# Side-chain replacements in an antibody Fv directed at a copper chaperone

The target was a copper chaperone from Oxalobacteraceae: MQTAVLNIEGMEDVACADKITELLRGIPGVSDAQVSLRDSIASVLLDASRVTPPMLARQLSAAGYPAAAREAAGGCCGGCCGG

The starting design was an antibody Fv: VH: DVQLQESGPSLVKPSQTLSLTCSVTGDSISFGEWSWIRKFPGNRLEYMGFVLYTGSTYYNPSLKSRISITRDTSKNQYYLDLNSVTTEDTATYYCANGDLAYWGQGTLVTVSA VL: DIVLTQSPATLSVTPGNSVSLSCRASQSISRFLHWYQQKSHESPRLLIKYASKLLSGIPSRFSGSGSGTDFTLSINSVETEDFGMYFCQQAYGDPWTFGGGTKLEIK

Predicted complex (target, then binder):
């Protein structure tokens, strides 16, 4: 599992954030998506063998939300931070 | 609405670790992305990295093995540690939210013997 | 790293005149370009996101345009409070990078 961060243009309100969340969670290989309207990002937990961050960015862009992929590393080990 | 404030020492000796705290009010760091940026003498800005609400991080490759960004959600604070500093790390350090819309006031850190 | 080249380095203007500040990216960054103002002894202030989206509370005399590699910040009828440094920043590729800045100063 890999964490990806997507910088998203056009996320103007909560309704857009909800649409983006549903879109991302519906993509095969995505196990979770968390969207921040204030920070204009989506944080996505994905299976890199099935989907890549650039592929997610392309799908968001096709849906009317231009997106650029970022790769985060570290943080949570085994799906859980510290502890 | 969201406010960020840097705190920490203003003077650090070479080879030590620079440690800064960002205190966040008006929003919870249990959401979003939380960044560190620095501005060198001469007006050059450098994006240092972020920590996500999940604890996942990104670090600028220019800093990689020297930088650590962590958080404490119970205190609503996140932290910068920069190891093995040199005089080239003298800069004003800012914390900011993920899209860099909200910045702290900045804290000047001088690295000097 | 994606390099942002801002020009001119210094721009002298009489208040009331209009100016344009340039930011050129070393590769296409679509519209993932943001503009900041920084006055002496202040933190950067985000003016424009995504090349052209003016933030709430920013005077309408500021506007942005461009896509791809060439971006422009325009200030229509410069006011005295507008003098200071202006930076562009790309949010397309890691690491995020800033331009070297344009100093806007009184003529």
């Amino acid at each position: 599992m890999q964490t990806a961060v997507l910088n998203i243009e056009g996320m103007e309100d909560v309704a857009c954030a909800d649409k983006i969340t549903e879109l991302l969670r519906g993509i095969p290989g995505v196990s979770d998506a968390q969207v921040s309207l204030r920070d204009s990002i989506a944080s996505v937990l994905l299976d890199a063998s099935r989907v890549t961050p650039p592929m997610l960015a392309r799908q968001l862009s096709a849906a009317g939300y231009p997106a650029a992929a970022r790769e985060a590393a570290g943080g949570c080990c085994g799906g859980c931070c510290g502890g | 609405d969201v406010q960020l404030q840097e705190s920490g020492p203003s003077l650090v000796k070479p080879s030590q670790t620079l440690s800064l705290t960002c205190s966040v009010t008006g929003d919870s760091i249990s959401f979003g992305e939380w960044s560190w940026i620095r501005k060198f003498p001469g007006n050059r800005l450098e994006y240092m990295g972020f920590v996500l609400y999940t604890g996942s991080t990104y670090y600028n490759p220019s800093l990689k093995s020297r930088i650590s960004i962590t958080r404490d959600t119970s205190k609503n604070q996140y932290y910068l540690d920069l190891n093995s500093v040199t005089t080239e790390d003298t800069a004003t350090y800012y914390c900011a939210n993920g899209d860099l819309a909200y910045w702290g006031q900045g804290t000047l850190v001088t690295v000097s013997a | 790293d994606i390099v942002l080249t801002q020009s001119p380095a210094t721009l002298s203007v009489t208040p009331g005149n209009s100016v344009s500040l340039s930011c050129r990216a070393s590769q296409s960054i679509s519209r993932f370009l943001h503009w900041y103002q920084q006055k002496s002894h202040e933190s950067p202030r985000l003016l424009i996101k995504y090349a052209s989206k003016l933030l709430s509370g920013i005077p309408s005399r500021f506007s942005g345009s461009g896509s791809g590699t060439d971006f422009t910040l325009s200030i229509n009828s410069v006011e005295t409070e507008d003098f200071g440094m202006y930076f562009c920043q790309q949010a397309y590729g890691d690491p995020w990078t800033f331009g070297g800045g344009t100093k806007l100063e009184i003529k």

Residues are numbered sequentially along each chain; binder residues carry VH or VL, and unprefixed residues belong to the target. The site comprised a strand surface bearing Val5, Asn7, Gln34, Ile41 and Arg70, bordered by loops containing Glu9, Glu12, Arg38, Asp39 and Ala73. All structures and outcomes here were computed and have not been tested experimentally.

## Step 1: VH p.Gly32Ile

The prediction placed VH p.Gly32Ile above the starting design. In CDR-H1, glycine had only grazed Arg38 and Asp39. Isoleucine packed against Gln34, Ser36, Ile41 and Ala42 and made a backbone hydrogen bond to Gln34, its branched side chain probably covering surface that glycine left bare. This variant became the working design.

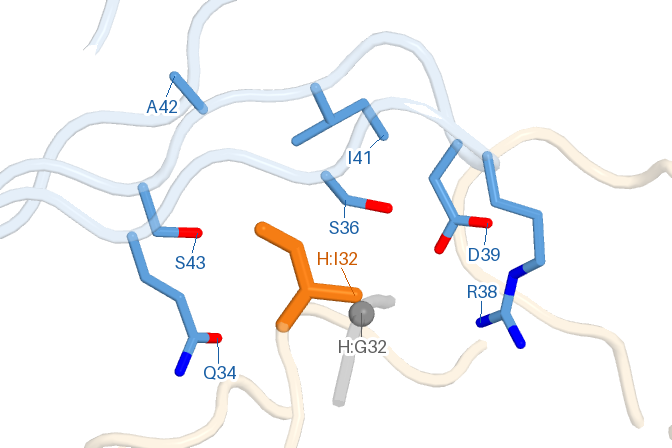
VH p.Gly32Ile, old residue gray and new orange, with target Gln34, Ser36, Ile41 and Ala42 in blue. The close-ups each come from a single predicted structure, whose polar contacts are dashed; the text goes by what most predictions agree on, which may be fewer bonds.

## Step 2: VH p.Thr54Asp / VL p.Lys53Gln

With VH p.Thr54Asp / VL p.Lys53Gln, the Fv was predicted to bind far less tightly. The CDR-H2 threonine had brushed Thr3, while the CDR-L2 lysine had formed a salt bridge with Glu12, which neutral glutamine could not reproduce. The variant could not be placed reliably, leaving the cause uncertain.

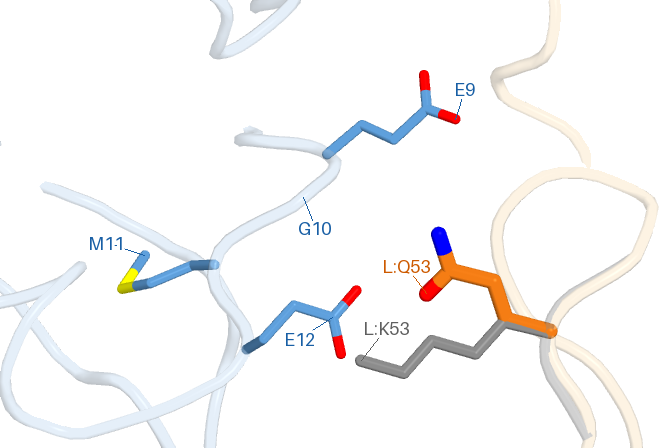
VL p.Lys53Gln near Glu9 and Glu12, overlaid on the earlier pose.

## Step 3: VH p.Gly98Glu

The expected effect of VH p.Gly98Glu was much weaker binding. This CDR-H3 glycine had lain beside Asp39 and Ile41. No dependable structure emerged, but glutamate plausibly brought both crowding and charge repulsion to Asp39.

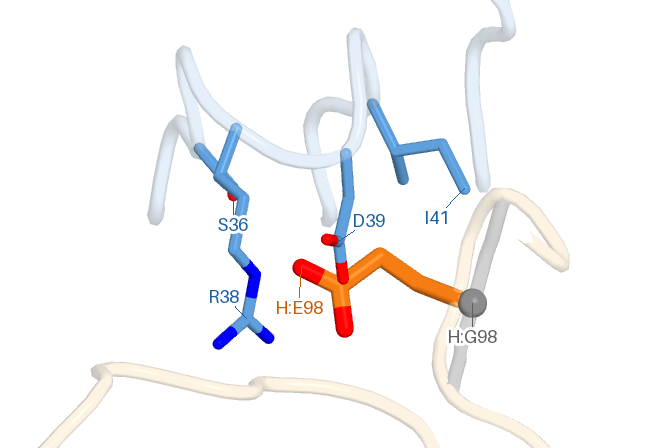
VH p.Gly98Glu near Asp39 and Ile41, overlaid on the earlier pose.

## Step 4: VH p.Ile32Gly / VL p.Ala91Leu

The modelled complex with VH p.Ile32Gly / VL p.Ala91Leu was weaker than that of the working design. The reversion removed the side chain lying against Gln34, Ser36 and Ile41, while leucine enlarged a CDR-L3 residue whose backbone had bonded to Asn7. The new geometry was uncertain and the two effects inseparable.

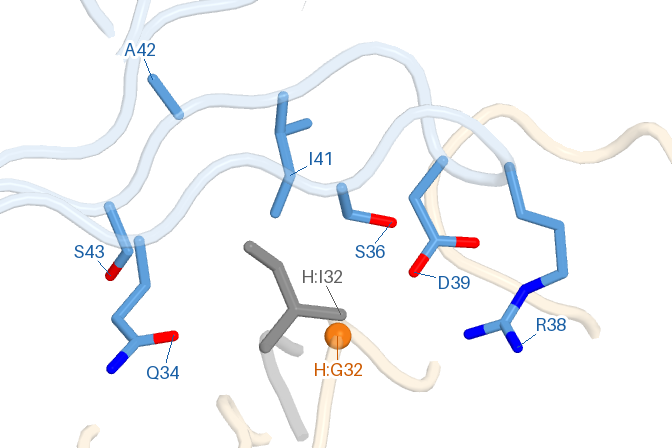
VH p.Ile32Gly with Gln34, Ser36 and Ile41.

## Step 5: VH p.Ile29Lys / VH p.Thr54Asp

The computed effect of VH p.Ile29Lys / VH p.Thr54Asp on binding was strongly favorable. Direct contacts did not explain it: VH position 29 made no stable contact before or after, and aspartate, like threonine, only skimmed Thr3. Elsewhere, VH Asp1 gained a salt bridge with Arg38 and VH Ser30 engaged Ser36 and Arg38, while VH Phe31 left Gln34 and Ser36, suggesting that CDR-H1 had resettled.

Both replacements were carried forward. The tolerance of VH Asp54 here pointed to the loss of VL Lys53 as the likelier problem in step 2.

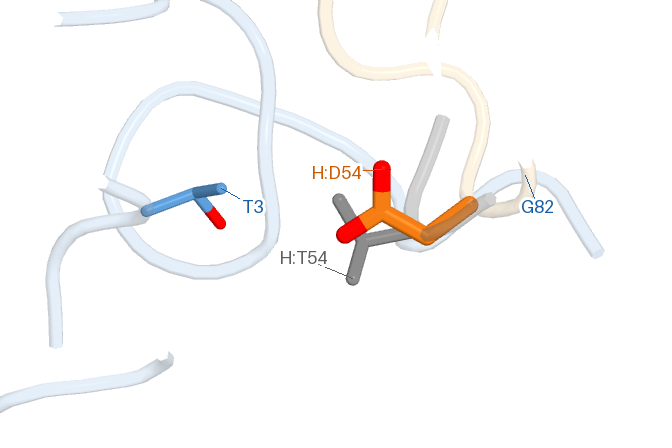
VH p.Thr54Asp with Thr3 and Gly82.

## Step 6: VH p.Glu33Arg

VH p.Glu33Arg fell far below the working design in predicted binding. The CDR-H1 glutamate had paired with Arg70, rested on Ile41 and bonded through its backbone to Asp39. Arginine gave no trustworthy arrangement, possibly because it set one positive charge against another.

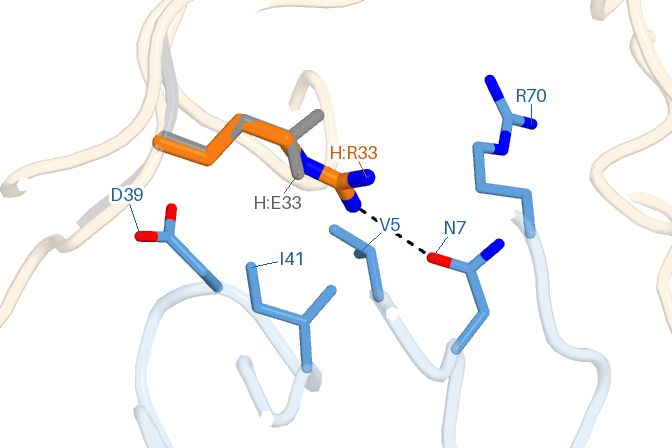
VH p.Glu33Arg with Asp39, Ile41 and Arg70.

## Step 7: VH p.Phe31Arg / VH p.Ile32Thr

With VH p.Phe31Arg / VH p.Ile32Thr, modelled binding was much looser. Phenylalanine had covered Arg38 and Asp39, and isoleucine Gln34, Ser36 and Ile41. The new contacts were unresolved, but arginine may have repelled Arg38, and threonine offered less nonpolar surface.

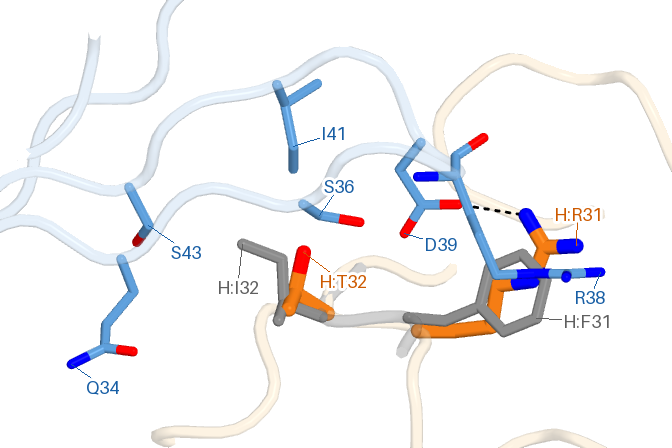
VH p.Phe31Arg / VH p.Ile32Thr with Gln34, Arg38, Asp39 and Ile41.

## Step 8: VH p.Glu33Leu / VH p.Tyr58Leu

VH p.Glu33Leu / VH p.Tyr58Leu was expected to make binding neither stronger nor weaker. VH Leu33 gave up the Arg70 salt bridge but kept the Ile41 packing and the backbone bond to Asp39. In CDR-H2, VH position 58 stayed in marginal contact with Glu71. The salt bridge thus seemed dispensable, unless other changes compensated. Neither replacement was retained.

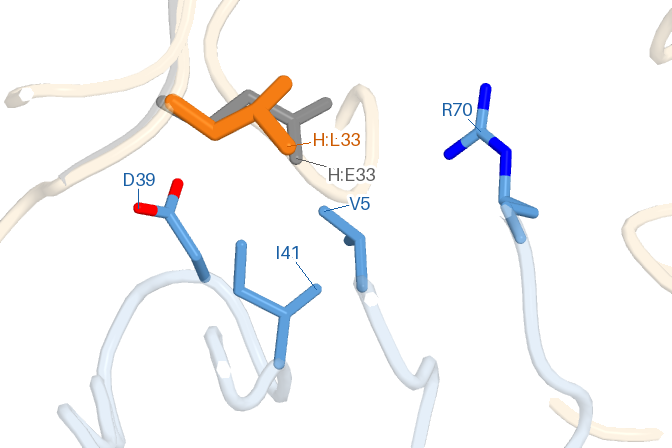
VH p.Glu33Leu with Asp39, Ile41 and Arg70.

## Step 9: VH p.Leu52Ser / VH p.Asp99Gly

The complex with VH p.Leu52Ser / VH p.Asp99Gly was predicted to be far weaker. In CDR-H2, serine abandoned leucine's packing against Val5 and scarcely reached Ser43. In CDR-H3, glycine exchanged a like-charge contact with Asp39 for a backbone hydrogen bond. Lost hydrophobic contact or added loop flexibility may have outweighed that relief.

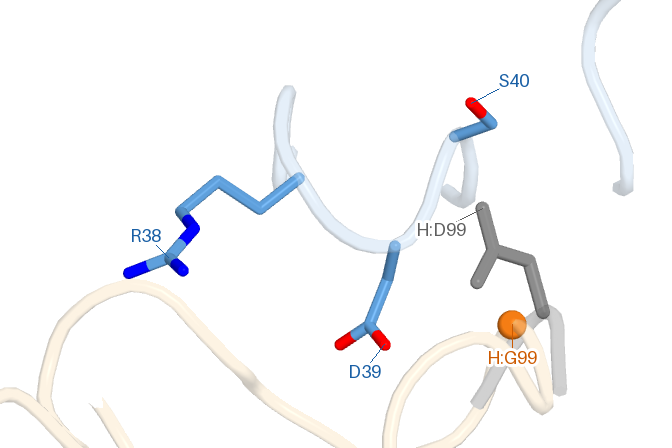
VH p.Asp99Gly with Arg38, Asp39 and Ser40.

## Step 10: VH p.Thr57Tyr / VH p.Asp99Asn

VH p.Thr57Tyr / VH p.Asp99Asn had a favorable effect on computed binding. The CDR-H2 tyrosine preserved the main-chain hydrogen bond with Ala73 and added packing there. Asparagine stayed against Asp39 without the repelling charge and hydrogen-bonded to Ser40 and the Arg38 backbone, although VL Lys49 lost its bond to Ser40. Either replacement could have contributed, and both entered the working design.

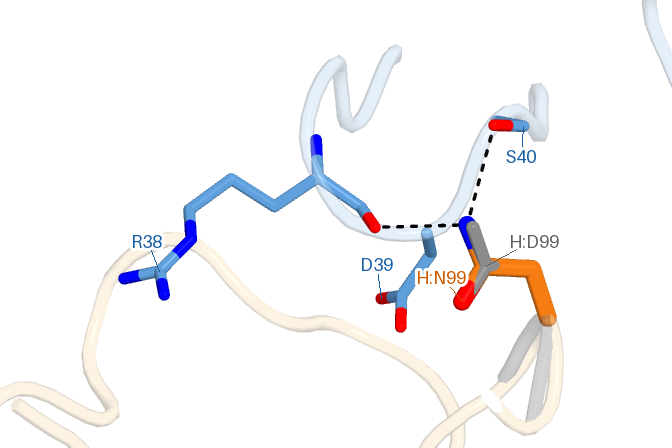
VH p.Asp99Asn with Arg38, Asp39 and Ser40.

## Step 11: VH p.Phe50Tyr / VH p.Tyr57Lys

The prediction put VH p.Phe50Tyr / VH p.Tyr57Lys below the working design. VH Tyr50 still met Val5 and Arg70 but no longer Ala72, and VH Lys57 lost both the packing and the main-chain bond with Ala73. Together they apparently loosened the hold of CDR-H2 on this loop.

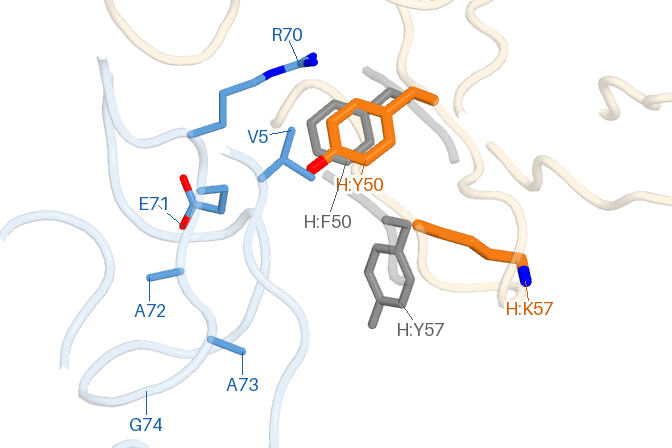
VH p.Phe50Tyr / VH p.Tyr57Lys with Val5, Arg70, Ala72 and Ala73.

## Step 12: VH p.Tyr57Ile / VL p.Tyr50Leu

With VH p.Tyr57Ile / VL p.Tyr50Leu, the Fv was predicted to bind less tightly. Isoleucine kept only the main-chain bond to Ala73. The CDR-L2 tyrosine had spanned Asn7, Ile8, Glu9 and Ser40, whereas leucine reached Glu9 alone. Removing either ring could have accounted for the decline.

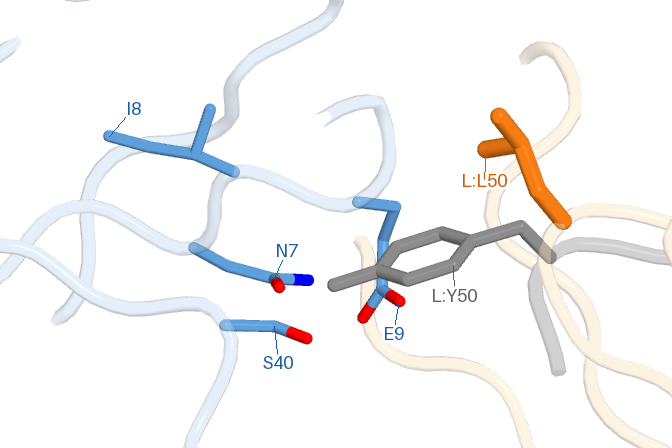
VL p.Tyr50Leu with Asn7, Ile8, Glu9 and Ser40.

## Step 13: VH p.Glu33Arg

On the updated working design, the expected effect of VH p.Glu33Arg was again much weaker binding. This time arginine could be placed: it kept the Asp39 and Ile41 contacts and bonded to Asn7, but the Arg70 salt bridge disappeared, as did bonds from VH Asp54 and VH Ser56 to Thr3. Since leucine had been tolerated in step 8, positive charge or bulk seemed a better explanation than the missing bridge.

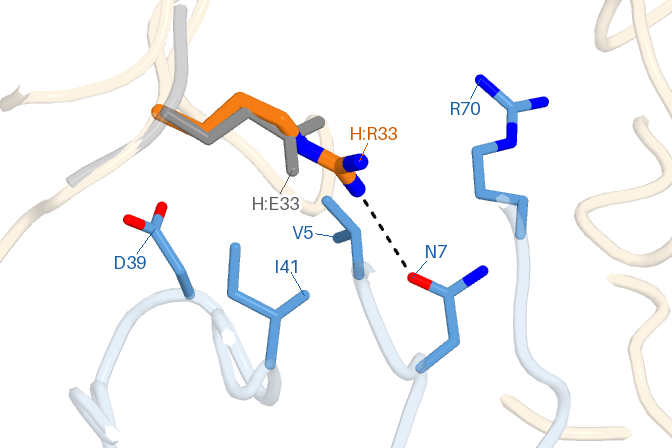
VH p.Glu33Arg with Asn7, Asp39, Ile41 and Arg70.

## Step 14: VH p.Glu33Ala / VH p.Asn99Glu

The modelled complex with VH p.Glu33Ala / VH p.Asn99Glu was far weaker than that of the working design. Its geometry remained undefined. Alanine removed most of the side chain that had met Ile41 and Arg70, while glutamate probably returned negative charge to the neighborhood of Asp39.

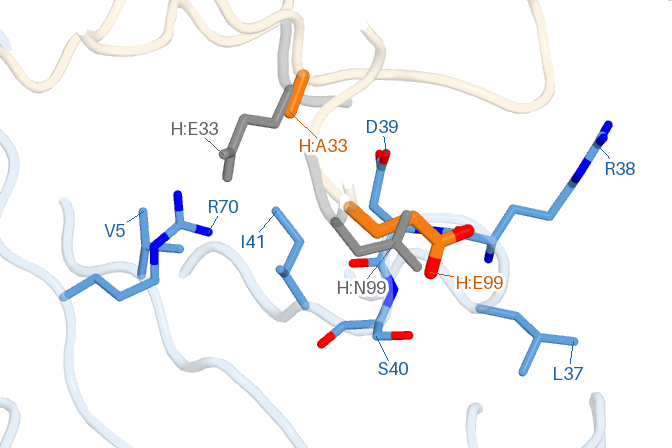
VH p.Glu33Ala / VH p.Asn99Glu near Asp39, Ser40, Ile41 and Arg70, overlaid on the earlier pose.

## Step 15: VH p.Ile32Gly

The predicted effect of VH p.Ile32Gly alone was strongly detrimental. Without the side chain that had covered Gln34, Ser36 and Ile41, no reliable binding mode emerged, supporting the packing interpretation of step 1.

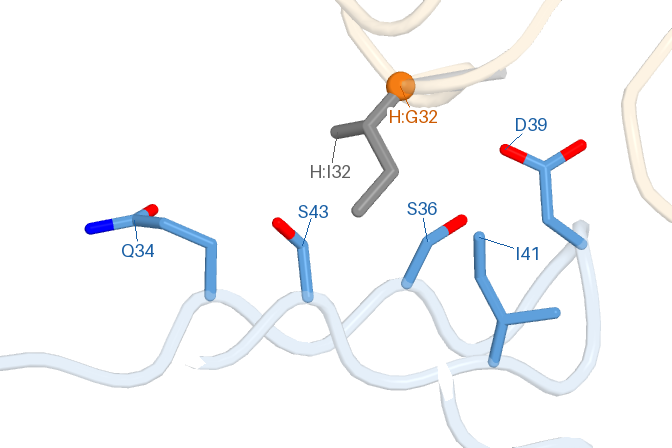
VH p.Ile32Gly near Gln34, Ser36 and Ile41, overlaid on the earlier pose.

## Step 16: VL p.Tyr50Phe

Computed binding placed VL p.Tyr50Phe level with the working design. Phenylalanine lost the hydrogen bonds to Asn7 and the Ile8 backbone but still lay against Ile8, Glu9 and Ser40, suggesting that the ring mattered more than its hydroxyl. Tyrosine was kept.

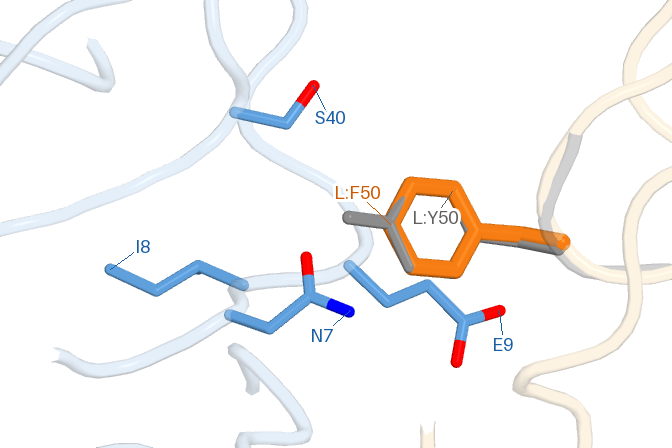
VL p.Tyr50Phe with Asn7, Ile8, Glu9 and Ser40.

## Step 17: VH p.Tyr53Val / VL p.Phe32Glu

With VH p.Tyr53Val / VL p.Phe32Glu, the Fv was expected to bind far less tightly. In CDR-H2, valine hardly reached Gln34, where tyrosine had packed. The CDR-L1 phenylalanine had covered Asn7 and Pro66 through Ala68, but glutamate only brushed Ala67 and Ala68. Both losses may have counted, and a carboxylate seemed ill suited to that largely nonpolar patch.

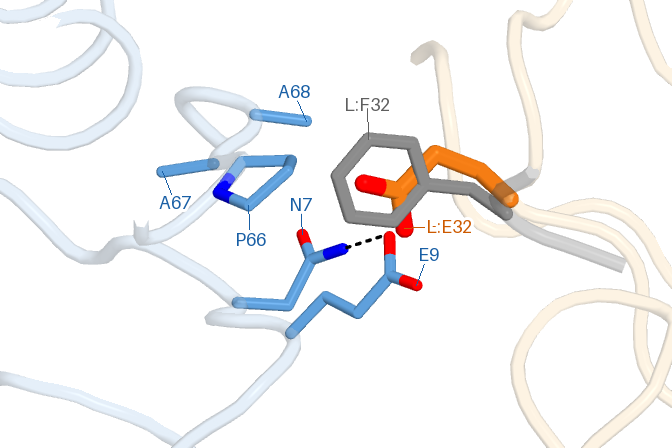
VL p.Phe32Glu with Asn7, Pro66, Ala67 and Ala68.

## Step 18: VH p.Tyr102Glu

VH p.Tyr102Glu left predicted binding about unchanged. The CDR-H3 tyrosine had packed against and hydrogen-bonded to Arg38, and glutamate substituted a salt bridge, apparently an even exchange. It was not adopted.

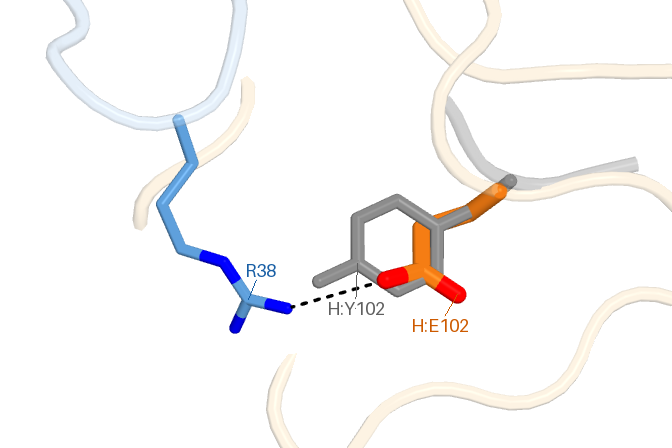
VH p.Tyr102Glu with Arg38.

## The resulting design and the target's preferences

The best design, predicted to bind far better than the start, carried VH p.Ile29Lys / p.Gly32Ile / p.Thr54Asp / p.Thr57Tyr / p.Asp99Asn and an unchanged VL: VH: DVQLQESGPSLVKPSQTLSLTCSVTGDSKSFIEWSWIRKFPGNRLEYMGFVLYDGSYYYNPSLKSRISITRDTSKNQYYLDLNSVTTEDTATYYCANGNLAYWGQGTLVTVSA VL: DIVLTQSPATLSVTPGNSVSLSCRASQSISRFLHWYQQKSHESPRLLIKYASKLLSGIPSRFSGSGSGTDFTLSINSVETEDFGMYFCQQAYGDPWTFGGGTKLEIK

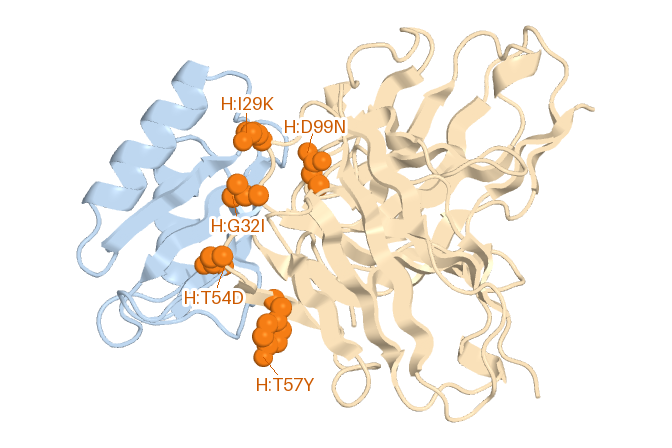
The final complex, with the target pale blue, the binder pale orange and side chains differing from the start as orange spheres.

The predictions favored nonpolar coverage of the strand surface, most clearly by isoleucine at VH 32. Paired replacements also suggested keeping VH Phe50 and VH Leu52 over Val5, and aromatic rings at VH 53 by Gln34, VH 57 by Ala73, VL 32 by Pro66 and VL 50 by Ile8, where phenylalanine served as well as tyrosine. VH Lys29 and VH Asp54 were favored as a pair, for unclear reasons.

Around Asp39, the predictions preferred glycine at VH 98 and, less certainly, a neutral amide at VH 99. They accepted tyrosine or glutamate at VH 102 beside Arg38, and apparently glutamate or leucine at VH 33 against Ile41. They argued against arginine at VH 33, added acidic residues beside Asp39 and stripping down the packing side chains, and probably also against removing the positive charge of VL Lys53 opposite Glu12.